The target is the MPN domain of UPF0758 protein CV_3079 from Chromobacterium violaceum.

Target sequence: ALSSPQQVRDYLRLSIGRREVETFVVIFLSAQNRLIEVEEVFKGTLTETRVYPREVLRRALRHNAAALIIAHNHPSGVSEPSSADRVLTDTLKRALELVDIRLLDHFVVTGGHAESFAERGWL

Starting nanobody, numbered sequentially along the chain: QVQLVESGGGVVQTGDSLMLSCTVSGHISSSSAYGWFRQTPRKQREFVAAILVEYDLSIYGNSVKGRFTVSRDNAKNMVYLRMNSLKPEDTAVYFCAVTDEYTPGASKPSSYYYWGQGTQVTVSS

Computed backbone of the complex, before any changes:
């Protein structure tokens, strides 16, 4: 179960942290922050134009999610979020707010680290 | 500055279909939502459906999901509500509404600033 921030970090590092292709993952949560589903939604170099907020919204609505955690890996091994990562996060947050879905965090992961947007005060 | 006029209401039988139209005049941001709400004399306004303009996605109230469809015609500045398999409990005054730019909570009446005057739908047994 993903009941703590550290458990989420560990899961993400182990599942996508060492992948050679950027992979965008969404963790769908209930109103009680219980796991509904984990989906790999996009692959390839992430930009705001390649992550389609409509698709994230559609999947969130289908799962009846109340909250999301999003994550992606940097194959480079550098866990520092890019400016594109920040723009994407802001776009998704605003889109999800239209339907009262909370974006709880965005993790940028590598094999050795998972950087949290929330801990940086960016969410 | 934004005006909304509903039409298409009337008296129909259980099981019938009906389509409501909402004519929108004035400028509407792509970050706005169009909503349909309904009200009976004894209840607060109930959320029926909304369409998120920027994403072309629709959301529905639980009581109408699977029976009603909201859609939009950009060229005509019209919003529609197609109501299938109508039941007596669908009897209400139906209102079209639009949010201001980028207003959270498209299922909440408090998010909507501009409202039409409503159109009556009556579904007989």
């Amino acid at each position: 179960a993903l009941s703590s921030p550290q458990q989420v970090r560990d899961y993400l590092r182990l599942s996508i942290g060492r992948r050679e292709v950027e992979t965008f993952v969404v963790i769908f949560l209930s109103a009680q922050n219980r796991l509904i589903e984990v989906e790999e939604v996009f692959k390839g170099t992430l930009t705001e134009t390649r992550v389609y907020p409509r698709e994230v919204l559609r999947r969130a609505l289908r799962h009846n999610a109340a909250a999301l955690i999003i994550a992606h890996n940097h194959p480079s091994g550098v866990s520092e979020p890019s400016s594109a990562d920040r723009v994407l996060t802001d776009t998704l947050k605003r889109a999800l707010e239209l339907v009262d879905i909370r974006l709880l965090d965005h993790f940028v992961v590598t094999g050795g680290h998972a950087e949290s947007f929330a801990e940086r005060g960016w969410l | 500055q934004v005006q909304l006029v509903e039409s298409g209401g009337g008296v129909v039988q259980t099981g019938d279909s009906l389509m409501l139209s909402c004519t929108v005049s004035g400028h509407i941001s792509s970050s706005s939502a169009y909503g349909w709400f309904r009200q009976t004399p004894r209840k607060q306004r109930e959320f029926v459906a909304a369409i998120l303009v920027e994403y072309d996605l629709s959301i529905y109230g639980n009581s109408v999901k699977g029976r009603f469809t909201v859609s939009r015609d950009n060229a005509k500045n019209m919003v529609y509500l197609r109501m299938n398999s109508l039941k007596p409990e669908d009897t209400a005054v139906y209102f079209c509404a639009v949010t201001d730019e980028y207003t959270p909570g498209a299922s909440k009446p408090s998010s909507y600033y501009y409202w039409g005057q409503g159109t009556q739908v009556t579904v007989s047994s």

All structures and binding effects here are computed, and only experiments could confirm them.

## Mutant 1

The first mutations were Y55H and L57R in CDR2, with G105Q and S107N in CDR3. Binder Y55 lay against target P53, R54, L57, A95 and L98, with a backbone hydrogen bond to R54, while binder L57 touched target R54, L57 and R58. G105 made backbone-to-backbone hydrogen bonds with target E97 and L98, and S107 grazed target D100.

The result was a large predicted loss, with no reliable placement on the target. An arginine facing target R54 and R58 may have been repelled, and histidine offers less nonpolar surface than tyrosine.

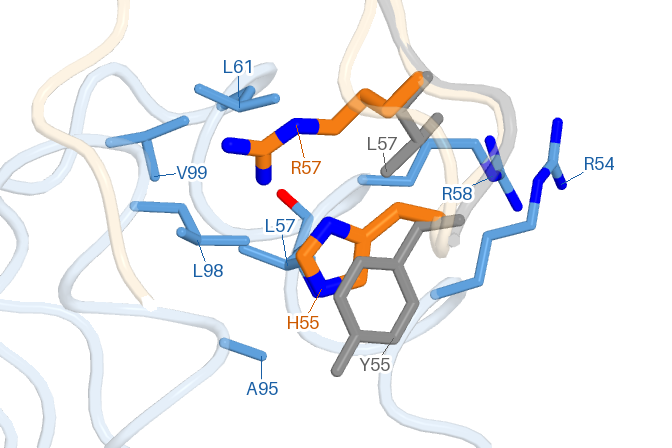
Y55H and L57R laid onto the earlier pose near target R54, L57 and R58, with old side chains gray, new ones orange and target residues blue. These views use one predicted model apiece and draw its polar contacts as dashes; the description keeps to bonds found in a majority of the models.

## Mutant 2

Next came S32I in CDR1, S58P in CDR2, and A106V and S107R in CDR3. Binder S32 and S58 had no stable contacts, A106 bonded backbone to backbone with target L98, and S107 was just within reach of target D100.

This mutant came out ahead in the prediction and became the baseline, carrying all four mutations forward. V106 kept the backbone bond and added side-chain contact with target L98, which I32 also brushed; P58 stayed uninvolved. R107 formed a salt bridge with target D100 and a hydrogen bond to the target V99 backbone. Elsewhere, binder Y102 gained a hydrogen bond to target E97 and binder L57 reached target L61, while Y55 lost target L98 and K108 lost its salt bridge to target D100. Better burial of the leucine and a well-placed positive charge are plausible reasons, though neither was tested alone.

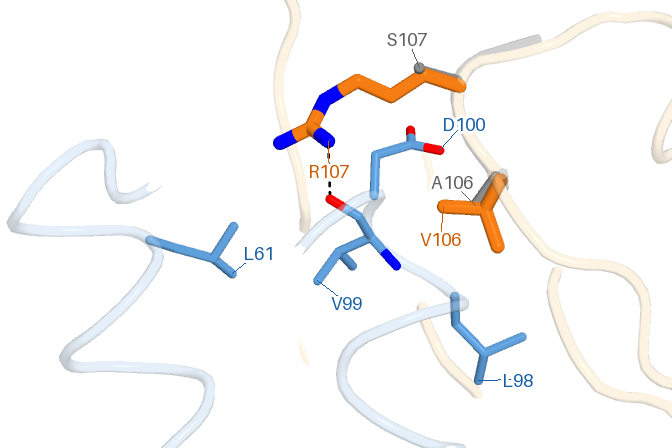
A106V and S107R beside target L98, V99 and D100.

## Mutant 3

L57V was combined with D100P and T103V in CDR3. Binder L57 rested against target L57, R58 and L61, the binder's own D100 had no lasting contact, and T103 skimmed target L98.

The modelled interface deteriorated sharply, leaving no dependable pose. Proline restricts the backbone and could have reshaped CDR3, but the contacts do not identify a cause.

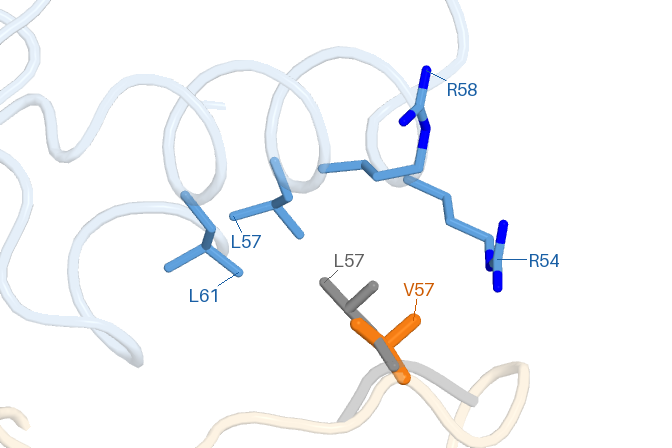
L57V laid onto the earlier pose near target R54, L57, R58 and L61.

## Mutant 4

This mutant carried L52A and I59V in CDR2, plus P104I and G105F. Binder L52 touched target L98, I59 met target L61 and V99, P104 leaned on target E97, and G105 bonded to the target backbone at E97 and L98.

It fell far behind in the prediction, and its position was uncertain. The smaller CDR2 residues probably covered less hydrophobic surface, while phenylalanine may not fit where the backbones approach so closely.

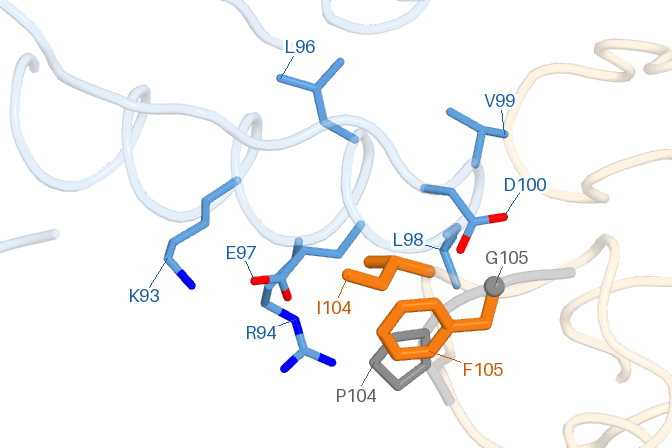
P104I and G105F superimposed on the earlier pose near target R94, E97 and L98.

## Mutant 5

Here the mutations were Y55H, L57W, Y102F and T103L. Binder Y55 and L57 covered the target helix from P53 to L61, and T103 grazed target L98. Y102 lay against target R94 and L98, hydrogen bonding to E97 and the R94 backbone.

A large predicted loss followed, without a credible binding arrangement. Phenylalanine lacks tyrosine's hydrogen-bonding hydroxyl, and tryptophan may have crowded the helix.

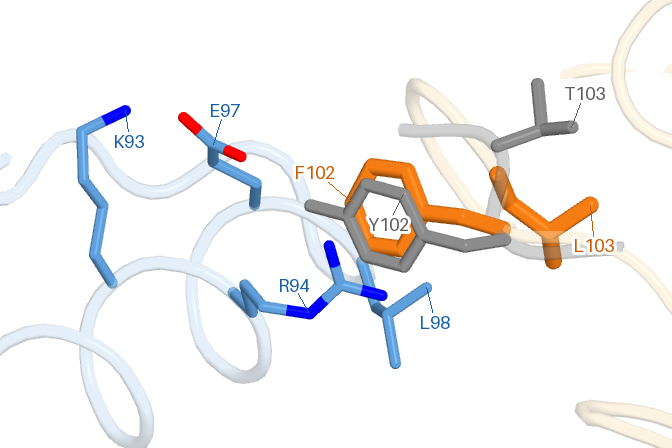
Y102F and T103L laid onto the earlier pose near target R94, E97 and L98.

## Mutant 6

P104G, R107V and K108Y all lay in CDR3. Binder P104 contacted target E97, R107 held target D100 and the V99 backbone, and K108 only brushed target D100.

The modelled interface became much worse, although a pose remained. Y108 lay against target D100 and hydrogen bonded to it, but V107 hardly reached that residue and G104 just grazed target L98. Binder Y102 lost its hydrogen bonds, and G105 lost its bond to target E97. A more flexible loop and the missing salt bridge probably outweighed the new contact.

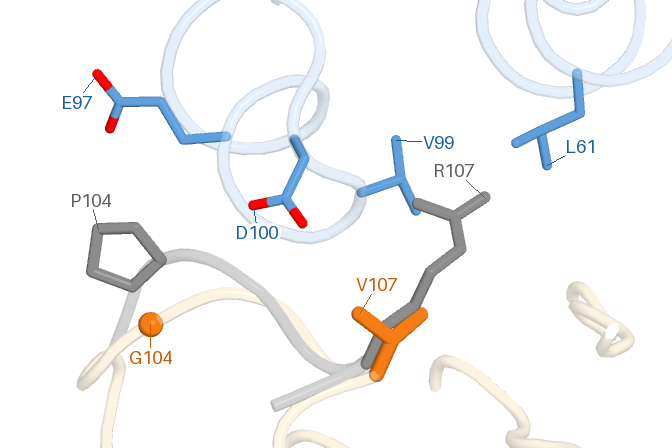
R107V and P104G near target E97, V99 and D100.

## Mutant 7

R107V and K108Y were also tried with V106S. Binder V106 engaged target L98 through both backbone and side chain, R107 paired with target D100, and K108 lay at that aspartate's edge.

The prediction put this far behind the baseline, with no trustworthy pose. P104 was intact this time, which casts suspicion on removing the positive charges, though serine's poorer cover of target L98 could also have mattered.

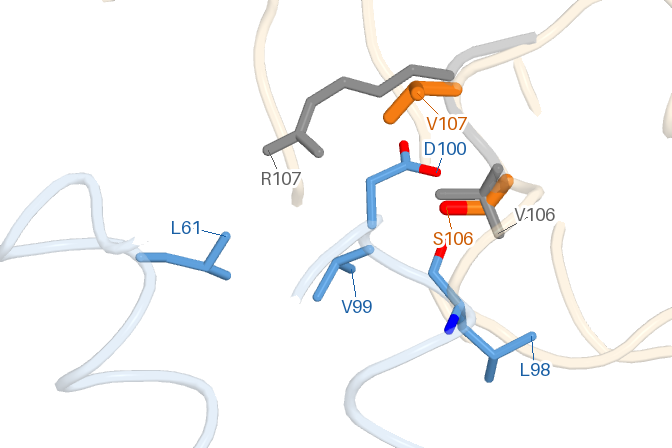
R107V and V106S laid onto the earlier pose near target L98, V99 and D100.

## Mutant 8

Y34I in CDR1 accompanied L57V and I59L. Binder Y34 had no persistent contact, binder L57 touched target L57, R58 and L61, and I59 sat against target L61 and V99.

The modelled interface improved, and all three mutations entered the baseline. V57 contacted target R54 and L57, L59 retained target L61 and V99, and I34 made no stable contact. Binder L52 now also reached target L57 and V99, suggesting that the aliphatic side chains had settled into a closer fit. Valine at 57 was therefore acceptable here, which points toward the CDR3 changes in mutant 3.

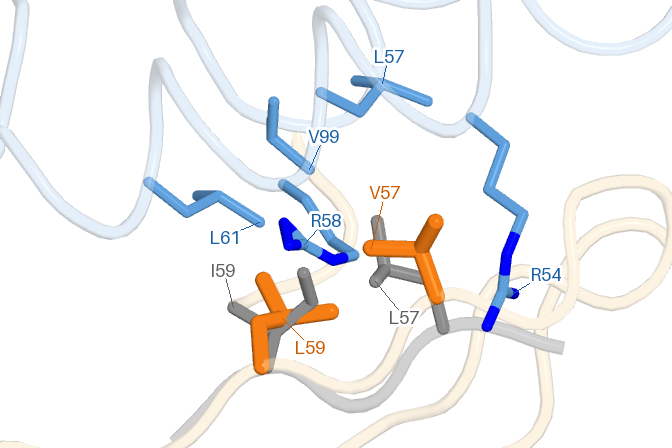
L57V and I59L beside target R54, L57, L61 and V99.

## Mutant 9

D56W in CDR2 was joined by Y102M, G105W and V106M. Binder D56 had no regular partner, Y102 engaged target R94, E97 and L98, and G105 and V106 bonded to the target backbone around L98.

The predicted loss was large, and no convincing complex emerged. Tryptophan at 105 may have forced the backbones apart, and methionine cannot reproduce tyrosine's hydroxyl bonds.

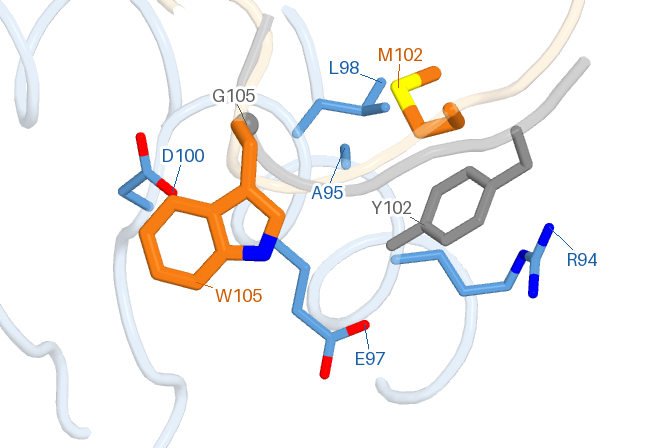
Y102M and G105W laid onto the earlier pose near target R94, E97 and L98.

## Mutant 10

This set comprised I32D, L52I, P104S and V106M. Binder I32, L52 and V106 all touched target L98, with L52 extending to target L57 and V99. P104 rested on target E97.

It came out well behind in the prediction and could not be placed reliably. Aspartate is a poor neighbour for leucine, and the other changes may have disturbed the fit around it.

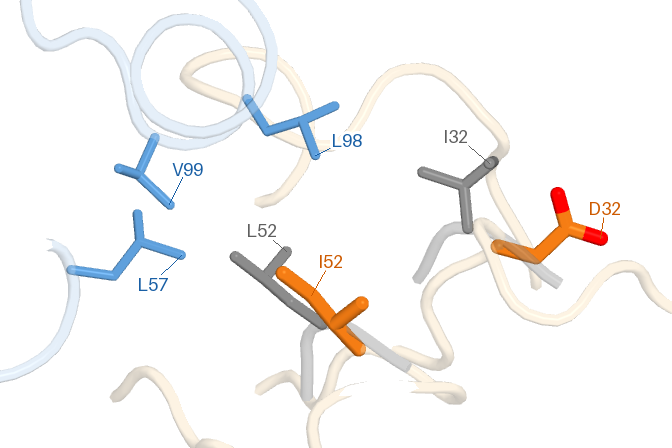
L52I and I32D superimposed on the earlier pose near target L57, L98 and V99.

## Mutant 11

The mutations were D56S, L59P, Y102F and G105L. Binder D56 lacked stable contacts, L59 covered target L61 and V99, and Y102 and G105 hydrogen bonded to the target stretch from R94 to L98.

The modelled interface deteriorated severely, with no clear pose. Lost hydroxyl bonds and crowding at 105 were again possible causes, as was proline distorting CDR2.

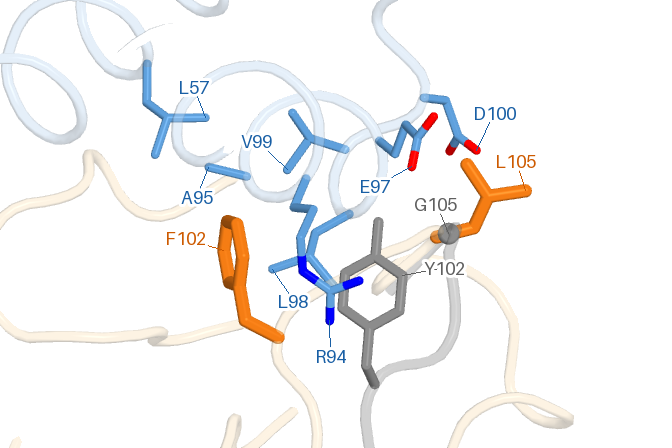
Y102F and G105L laid onto the earlier pose near target R94, E97 and L98.

## Mutant 12

L52M, Y55R and D56N were paired with Y102N. Binder L52 contacted target L57, L98 and V99, and Y55 contacted target P53, R54, L57 and A95. D56 had no steady partner, while Y102 lay across target R94 and L98.

This gave a large predicted loss and an unresolved binding position. Removing both aromatic rings probably cost considerable contact surface, and R55 would have put positive charge beside target R54.

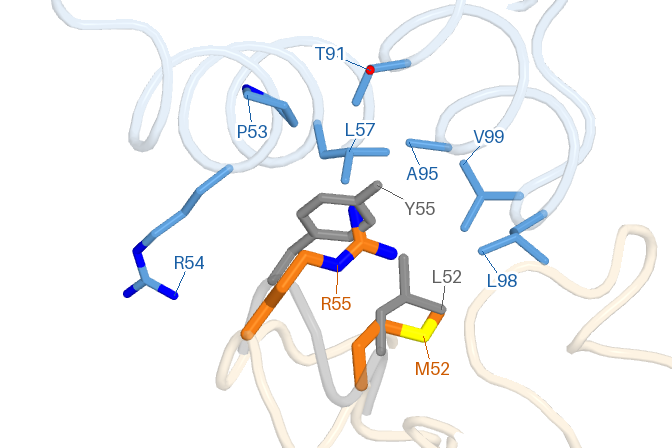
Y55R and L52M laid onto the earlier pose near target P53, R54, L57 and L98.

## Mutant 13

I32A, L52K, Y55D and V57L came next. Binder I32 and L52 shared target L98, while Y55 and V57 both touched target R54 and L57.

The mutant trailed by a wide margin in the prediction, lacking a reliable pose. Lysine and aspartate are costly to bury against nonpolar residues. With both charges at 55 appearing in losing mutants, that position probably depends more on ring contact than on charge pairing.

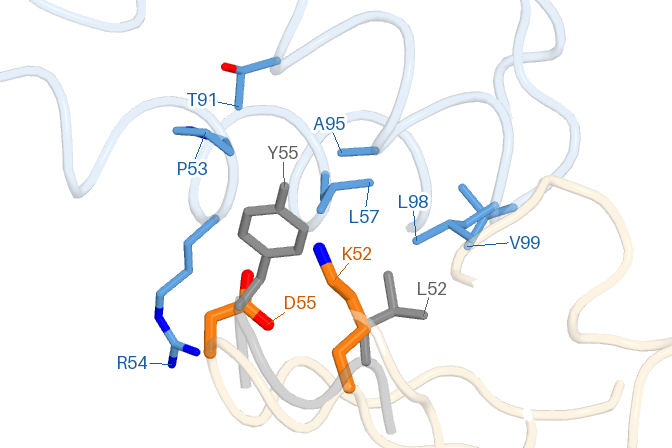
Y55D and L52K laid onto the earlier pose near target R54, L57, A95 and L98.

## Mutant 14

V57L and L59I restored the starting residues, alongside Y102A and R107V. Binder V57 touched target R54 and L57, and L59 touched target L61 and V99. Y102 hydrogen bonded to target R94 and E97, and R107 to target V99 and D100.

The predicted loss was large, though the nanobody still docked. Binder L57 and I59 kept those contacts, with L57 adding target R58. However, A102 lost contact and V107 only skimmed target D100. Binder L52 also let go of target L57 and V99, and P104 of target E97. Since the restored residues had served in earlier baselines, the CDR3 mutations probably did most of the damage.

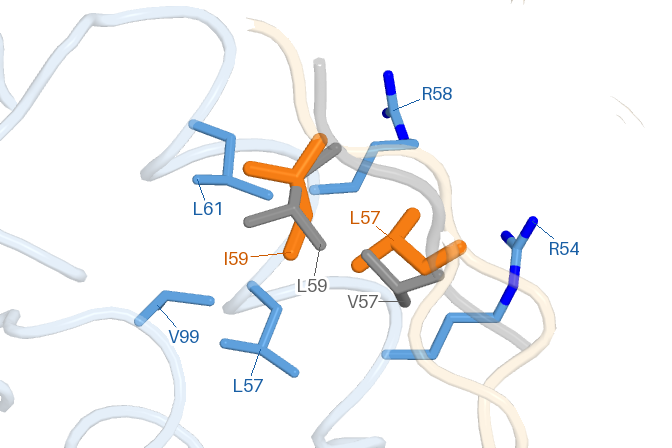
V57L and L59I beside target R54, L57, R58, L61 and V99.

## Mutant 15

This mutant combined L52F, D56E and P104R. Binder L52 nestled among target L57, L98 and V99, D56 made no stable contact, and P104 lay against target E97.

It came out far behind in the prediction, with its placement uncertain. Phenylalanine may have been too bulky, and any attraction between R104 and target E97 may not have made up for losing proline's rigidity.

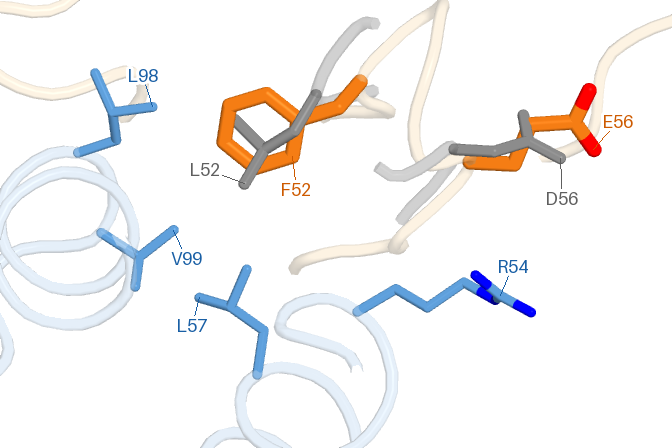
L52F and D56E near target R54, L57, L98 and V99.

## Mutant 16

S31I in CDR1 was combined with T99I, K108R and Y113D in CDR3. None of these binder residues had a stable target contact in the baseline.

The result was a predicted gain, and all four mutations were kept. R108 formed a salt bridge with target D100 alongside R107, plausibly helped by arginine's long reach and broad charged group. Binder I31, I99 and D113 remained without lasting contacts, so any contribution from them is unexplained.

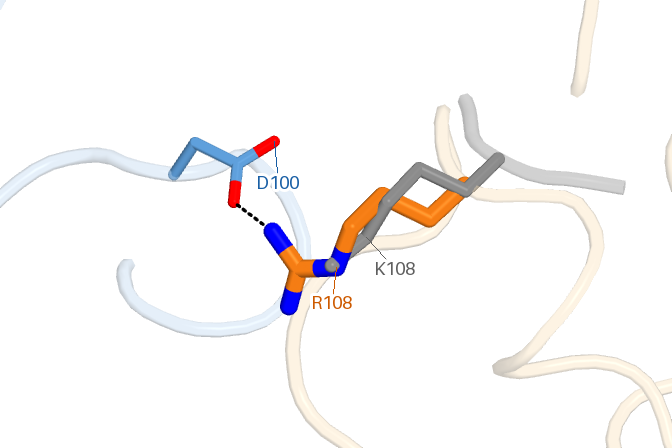
K108R beside target D100.

## What the predictions favor

Mutant 16 was the best design overall, far ahead of the start in the prediction and with a confidently modelled interface.

Final sequence: QVQLVESGGGVVQTGDSLMLSCTVSGHISSIIAIGWFRQTPRKQREFVAAILVEYDVPLYGNSVKGRFTVSRDNAKNMVYLRMNSLKPEDTAVYFCAVIDEYTPGVRRPSSYDYWGQGTQVTVSS

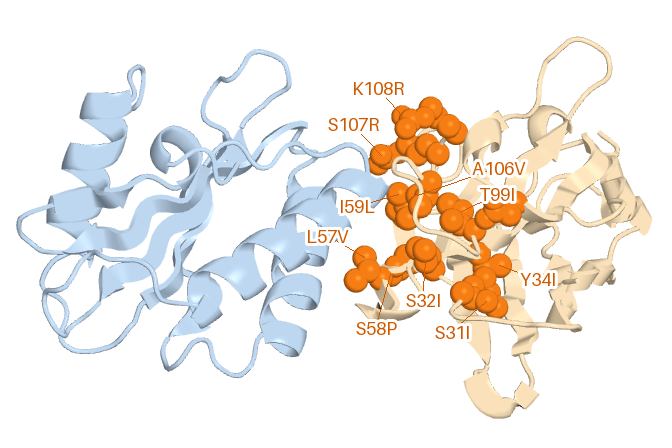
The whole final complex, with the target pale blue, the binder pale orange and side chains that differ from the start as orange spheres.

The predictions favor covering the hydrophobic patch of target L57, L61, L98 and V99 with moderately sized aliphatic side chains: binder I32, L52, V57, L59 and V106. Tyrosine suits binder 55, against target P53, R54, L57 and A95, and binder 102, where it combines ring contact with hydrogen bonds to target R94 and E97. Binder P104 and G105 appear to let CDR3 lie close enough for backbone pairing with target E97 and L98. At the edge, target D100 favors arginines at binder 107 and 108.

The changes to avoid are charges within the hydrophobic patch, bulk at 105, replacing P104 or either tyrosine, and removing the positive charge facing target D100. Every mutant changed several residues, so these preferences are inferred from combinations.